Q: What surface of the target does this nanobody cover?

A: It lies against strands of a bacterial BrnT family toxin, where aromatic and aliphatic side chains are bordered by acidic loops. Every structure here, and every gain, loss or tie, is a computed estimate rather than a measurement.

Q: The target is: MRFEWDPGKATANLKKHGVSFEEAKTVFYDEFAVQFFDDAHSGQEDRFIMLGMSSEANLLVVCHCEREGEDVVRIISARKATKSETRHYSGG

The starting nanobody is: QLQLVESGGGLVQAGGSMRLSCAASRNVSDMRMGWHRQAPGKQRELVAKIFQSLTLLADSVKGRFTISRDNTKNTVYLQMNSLKVEDTAVYYCAAPEFFREDAYWGQGTQVTVSS

Predicted structure:
Amino acid sequence: MRFEWDPGKATANLKKHGVSFEEAKTVFYDEFAVQFFDDAHSGQEDRFIMLGMSSEANLLVVCHCEREGEDVVRIISARKATKSETRHYSGG
Amino acid sequence: QLQLVESGGGLVQAGGSMRLSCAASRNVSDMRMGWHRQAPGKQRELVAKIFQSLTLLADSVKGRFTISRDNTKNTVYLQMNSLKVEDTAVYYCAAPEFFREDAYWGQGTQVTVSS
């Protein structure tokens, strides 16, 4: 599994949300992470939300899409989950 | 945009078996998926959930129903054995919606168990 992102978006995301995309990618190794289809942001490409625990023990909401037949994950944004959003995560 | 299509319903005698399928239009391999049912005049109720290898079954169907998935086909299954007349309902496939308290639902497939 390979990851890519726009460096400018990564910098903006860190400033806005306090979450680096380096941390965000670690969510994809959480065996209890839950994926959702992101209808609101899906247009010409399908977008997904991955809700999972990062290597720094933060529960993150990572917006992403898949490239090259699901071999590449492009990270679009990342933030900490809200209290209400934690209900989707049953990590274990 | 996420579409769920149920199939496999029909008429079956009590004590019989039936397998329902839920085909998803997108990759659902990391999503929580579930089966619900609604009998006439009753509220929709949870039957079974699956997440990865973890499953949860409603008490009324434990030991009789099994939920499984085939991620290569984006399909979730409900195997129903030892069917009873009270299992008669429309069965719906569901996936949770992140931003809302609602879910993505299929159109439903009718299961009718005759005595």

Numbering sequentially along each chain, where do they meet?

A: In CDR1, binder Arg26 forms a salt bridge with target Asp46, and binder Met31 rests on target Phe37 and Phe48. In CDR3, Phe99 meets target Ile49. Each step changes the reference, the best nanobody so far.

Q: What does Phe98 to Gly do in CDR3?

A: Phe98 only grazes target Phe36. Predicted binding is weaker, and there is no reliable pose to explain why.

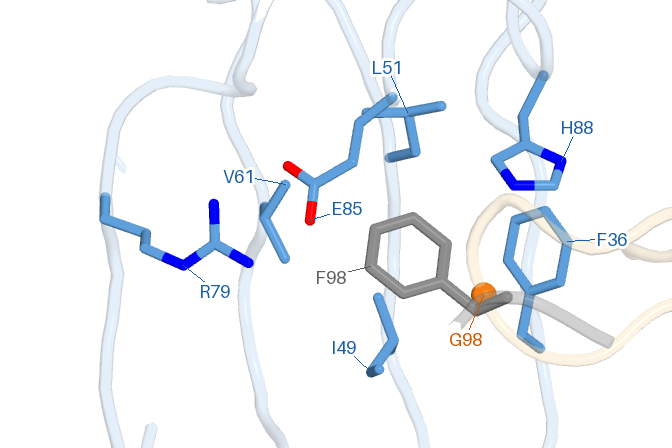
Phe98 to Gly near target Phe36 and Ile49, with the old side chain gray, the new residue orange and target residues blue. Throughout, dashed lines are the polar contacts of just the one model drawn; only those that persist from model to model count as bonds in the text.

Q: And Arg32 to Glu in CDR1, with Phe51 to Leu in CDR2?

A: Neither original residue holds a steady contact. The pair weakens predicted binding, leaving the pose uncertain and the cause unclear.

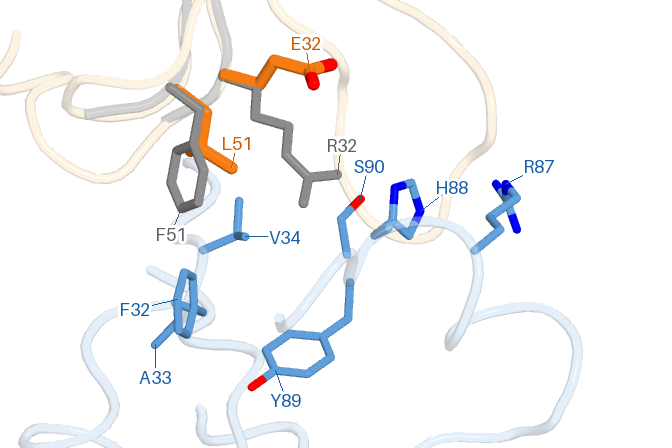
Arg32 to Glu and Phe51 to Leu near target Val34 and His88.

Q: What about Glu97 to Ser with Phe98 to Tyr?

A: Both CDR3 residues brush target Phe36. Predicted binding is weaker, with no dependable structure to interpret.

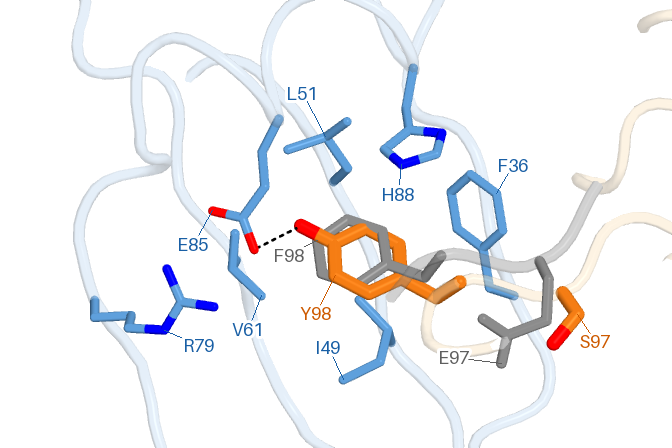
Glu97 to Ser and Phe98 to Tyr near target Phe36 and His88.

Q: Arg26 to Asn with Phe98 to Asp?

A: Arg26 pairs with target Asp46, and Phe98 skims target Phe36. Binding is predicted to be weaker. The pose is uncertain, but a more negative binder may suit this acidic surface poorly.

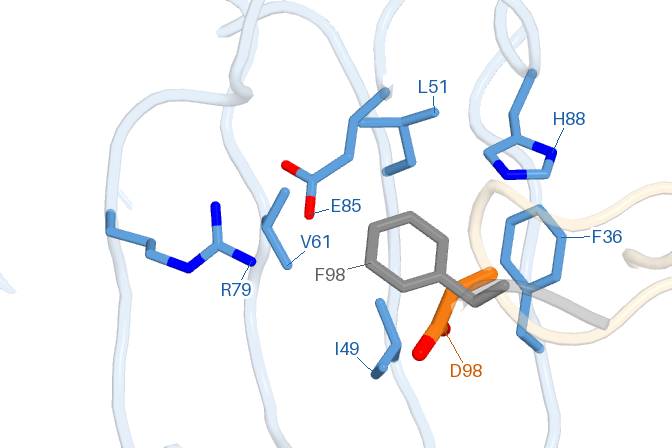
Phe98 to Asp near target Phe36 and Glu85.

Q: Gln52 to Leu in CDR2, with Phe98 to Gly?

A: Gln52 has no lasting contact, and Phe98 hardly reaches target Phe36. Predicted binding comes out weaker, without a trustworthy pose. The starting design remains the reference.

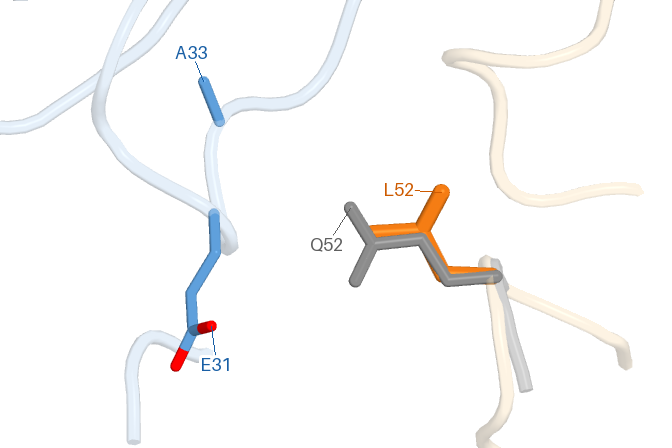
Gln52 to Leu near target Glu31 and Ala33.

Q: How about Phe51 to Leu, with Glu101 to Gly in CDR3?

A: Neither steadily touches the target beforehand. Predicted binding is stronger, and this becomes the reference. The pose shifts: Leu51 settles on target Val34, binder Asn27 hydrogen-bonds to target Glu70, and binder Asp30 rests on target Gln35. Gly101 makes no steady contact. Leucine may fit better, or shedding a negative charge may help, but the effects cannot be separated.

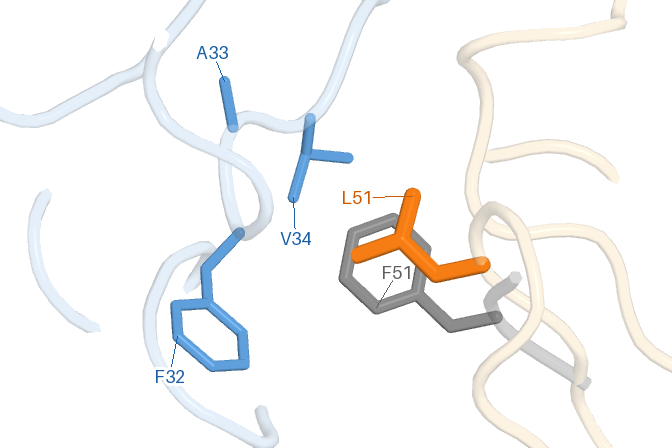
Phe51 to Leu near target Phe32, Ala33 and Val34.

Q: What does Phe98 to Tyr do from there?

A: Phe98 now nestles among target Phe36, Ile49, Val61, Glu85 and His88. With tyrosine, predicted binding is much weaker. No reliable pose emerges, though the added hydroxyl may sit badly in this largely hydrophobic pocket.

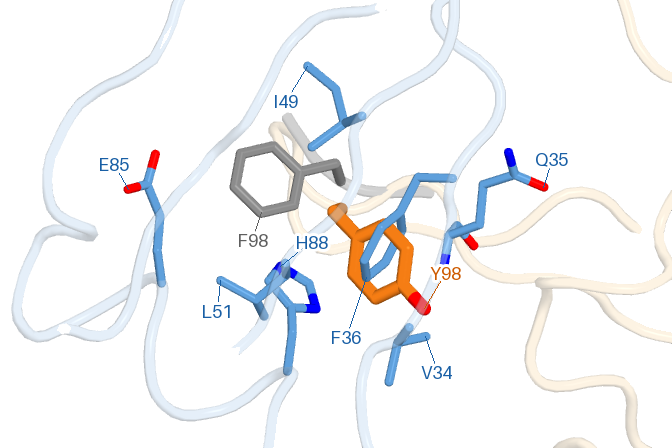
Phe98 to Tyr near target Phe36, Ile49 and His88.

Q: And Asp30 to Lys in CDR1?

A: Binder Asp30 lies against target Gln35, their backbones hydrogen-bonded. The change strengthens predicted binding and is kept. Lys30 preserves those contacts, reaches target Met50 and forms a salt bridge with target Glu70. A long, positive side chain probably suits both neighbours.

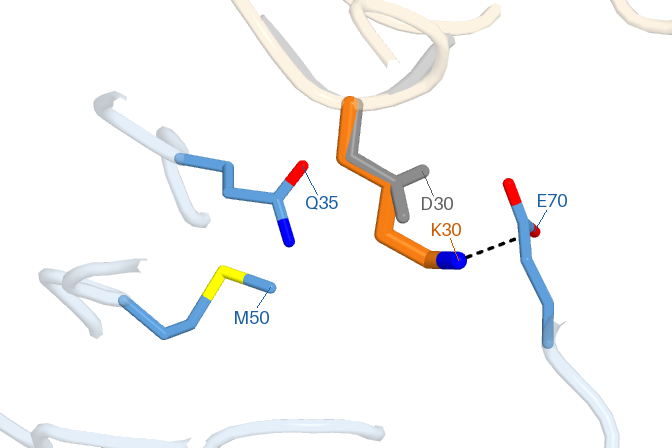
Asp30 to Lys near target Gln35, Met50 and Glu70.

Q: What about Arg32 to Glu alone?

A: Arg32 touches target Val34 and Gly91 and hydrogen-bonds to the backbone of target His88. Predicted binding is weaker. Glu32 merely brushes target Val34 and Ser90, and binder Lys49 loses its bond to target Gly91. Those lost contacts may account for it.

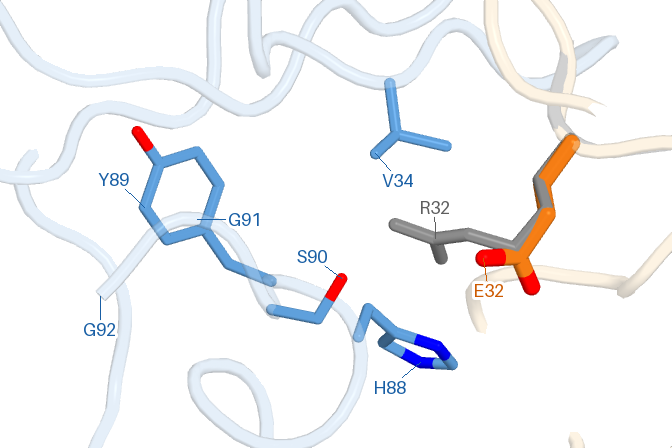
Arg32 to Glu near target Val34, His88 and Gly91.

Q: Ser29 to Thr, also in CDR1?

A: Ser29 hydrogen-bonds to target Glu70. Predicted binding is essentially unchanged, so serine stays. Thr29 has no steady contact, suggesting that bond matters little.

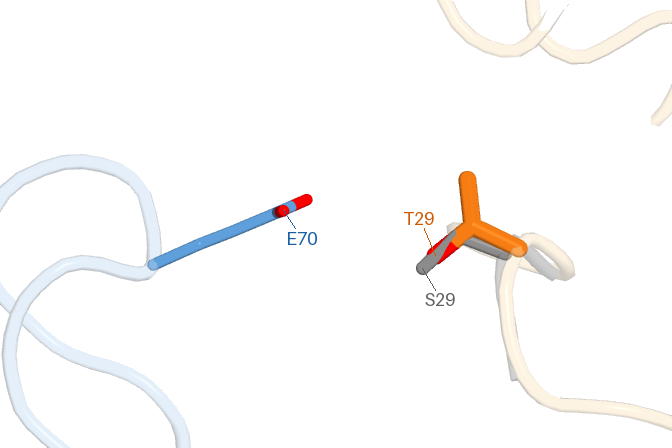
Ser29 to Thr near target Glu70.

Q: What happens with Glu97 to Val and Phe98 to Gly?

A: Glu97 grazes target Phe36 and His88, while Phe98 fills the pocket. Predicted binding is stronger, giving a new reference. In a shifted pose, Val97 rests on target Phe37 and Asp39, and Gly98 bonds backbone to backbone with that Phe37. Binder Arg26 leaves target Asp46 for target Gln35. Glycine alone was unfavourable in the starting design, so its value probably depends on Val97 or the other retained changes.

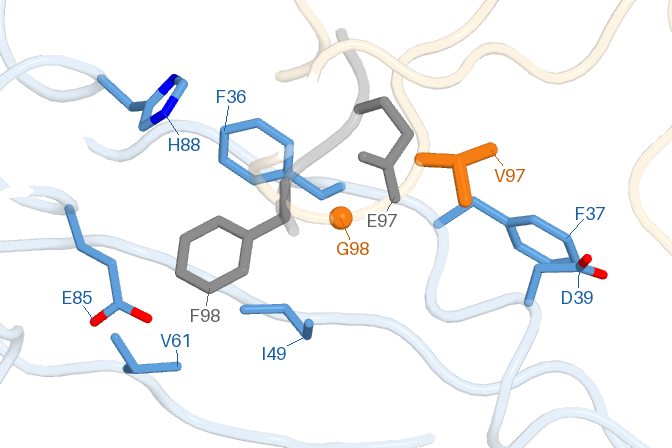
Glu97 to Val and Phe98 to Gly near target Phe36, Phe37 and Asp39.

Q: Arg26 to His with Gly98 to Tyr?

A: Arg26 contacts target Gln35 and Phe48 and pairs with target Glu66; Gly98 holds its backbone bond. Predicted binding becomes much weaker. His26 replaces the salt bridge with a hydrogen bond. Tyr98 reaches target Ile49, Val61 and Glu85, but binder Phe99 loses its bond to target His88. Both lost charge and competition for the pocket could contribute.

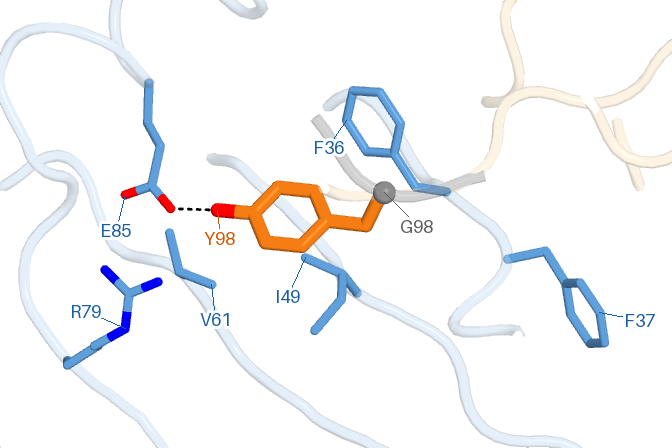
Gly98 to Tyr near target Ile49, Val61 and Glu85.

Q: And Gln52 to His with Leu56 to Glu, both in CDR2?

A: Gln52 bonds to the backbone of target Glu31; Leu56 has no steady partner. Stronger predicted binding makes this the reference. His52 lies on target Phe32 and hydrogen-bonds to the target backbone there and at Ala33. Binder Arg26 gains a salt bridge to target Glu70 and, with binder Met31, meets target Phe37. Histidine seems the likelier contributor, since Glu56 makes no steady contact, but neither change is isolated.

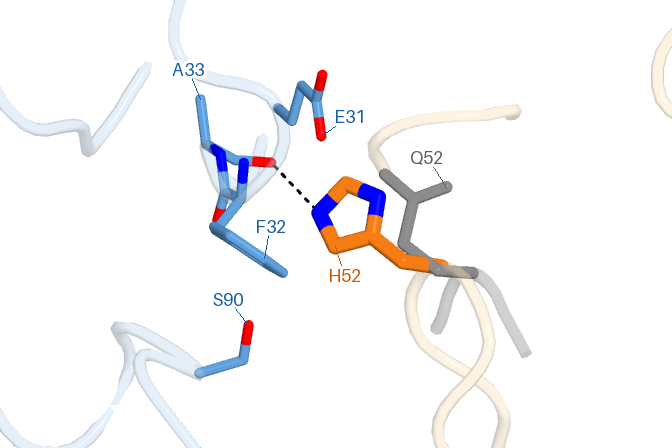
Gln52 to His near target Glu31, Phe32 and Ala33.

Q: Lys30 to Arg, with Asp102 to Ser in CDR3?

A: Lys30 contacts target Gln35 and Met50; Asp102 has no lasting contact. Predicted binding holds about level, and the reference stands. Arg30 keeps both contacts and adds a bond to the backbone of target Phe28, to no evident benefit. Ser102 stays unengaged.

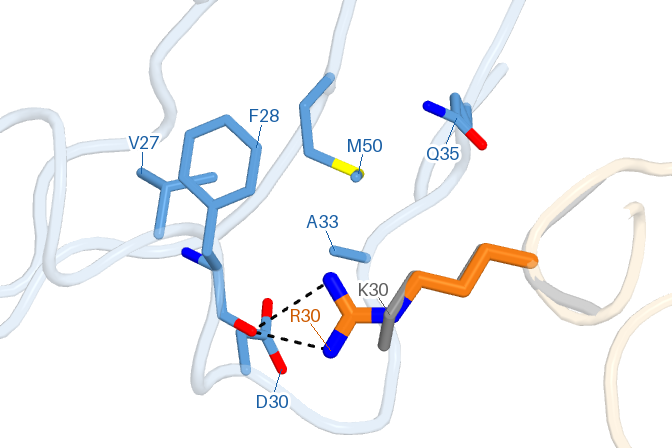
Lys30 to Arg near target Phe28, Gln35 and Met50.

Q: What does Arg32 to Glu do in this reference?

A: Arg32 now only bonds to the backbone of target His88. Predicted binding is about the same, so arginine stays. Glu32 makes no steady contact; perhaps there is less to lose than before.

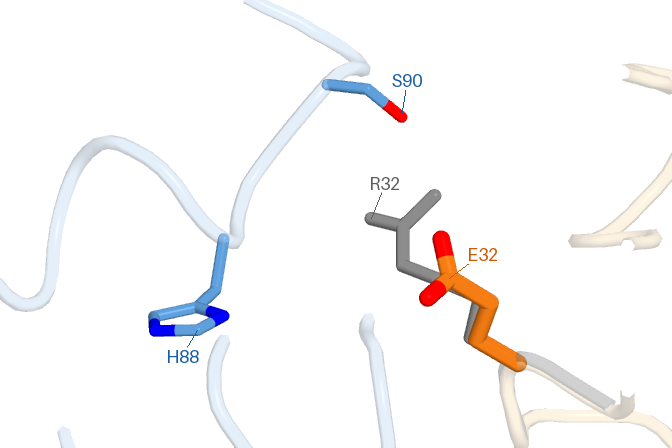
Arg32 to Glu near target His88 and Ser90.

Q: Leu51 to Trp with Gly98 to Glu?

A: Leu51 rests on target Val34 and Ser90, and Gly98 bonds to target Phe37. Binding is predicted to be far weaker. Trp51 retains only the Val34 contact, while Glu98 keeps the backbone bond but approaches target Asp38. Charge repulsion is plausible, as is excess bulk.

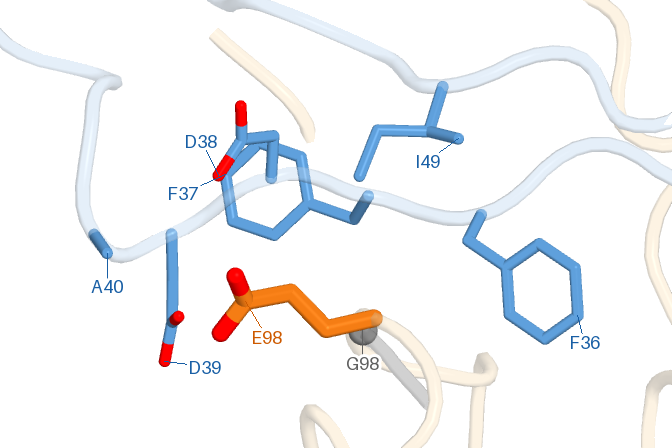
Gly98 to Glu near target Phe37, Asp38 and Asp39.

Q: Ala95 to Ser with Gly98 to Thr, both in CDR3?

A: Ala95 grazes target Phe37, the backbone partner of Gly98. This pair leaves predicted binding much weaker. Ser95 has no steady contact, and Thr98 presses on target Asp38. Binder Arg26, Met31 and Pro96 lose contacts with target Phe37, suggesting that a side chain at position 98 disturbs this pose, although Ser95 may contribute.

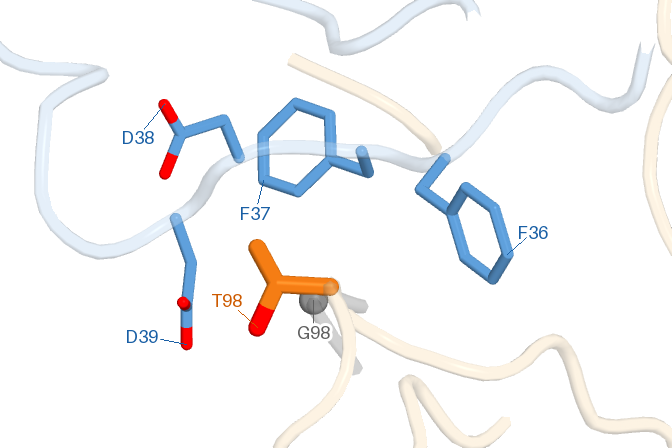
Gly98 to Thr near target Phe37 and Asp38.

Q: Which design is best overall?

A: The one carrying Asp30 to Lys, Phe51 to Leu, Gln52 to His, Leu56 to Glu, Glu97 to Val, Phe98 to Gly and Glu101 to Gly. Its predicted binding is much stronger than the starting design's, and its interface is modelled with confidence.

Its sequence is: QLQLVESGGGLVQAGGSMRLSCAASRNVSKMRMGWHRQAPGKQRELVAKILHSLTELADSVKGRFTISRDNTKNTVYLQMNSLKVEDTAVYYCAAPVGFRGDAYWGQGTQVTVSS

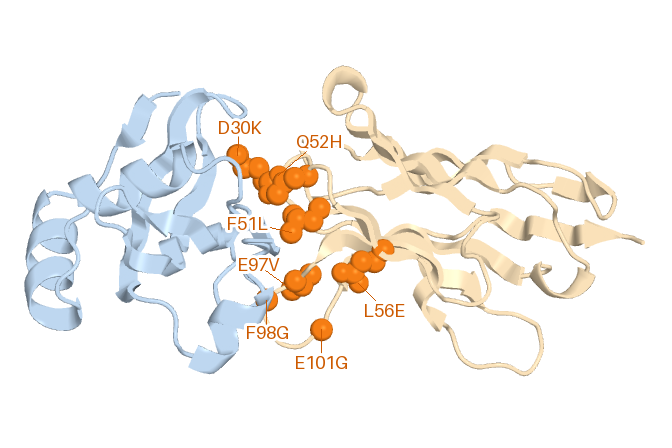
The final complex, with the target pale blue, the binder pale orange and side chains that differ from the start as orange spheres.

Q: What does this target want from a binder?

A: The predictions favour backbone pairing with its strand: binder Lys30 with target Gln35, and binder Pro96 and Gly98 with target Phe37. Hydrophobic side chains surround that pairing, with binder Phe99 in the pocket by target Phe36, Ile49 and Val61, and binder Met31, Val97 and Tyr104 on target Phe37.

In CDR1 they favour long, positive side chains: Arg26 facing target Glu66 and Glu70, and Lys or Arg at position 30. In CDR2, they favour the moderately sized Leu51 on target Val34 and a hydrogen-bonding ring, His52, on target Phe32. They argue against removing the charge of Arg26, placing an acid beside target Asp38, or enlarging Gly98 in this pose, though each of those warnings rests on paired changes.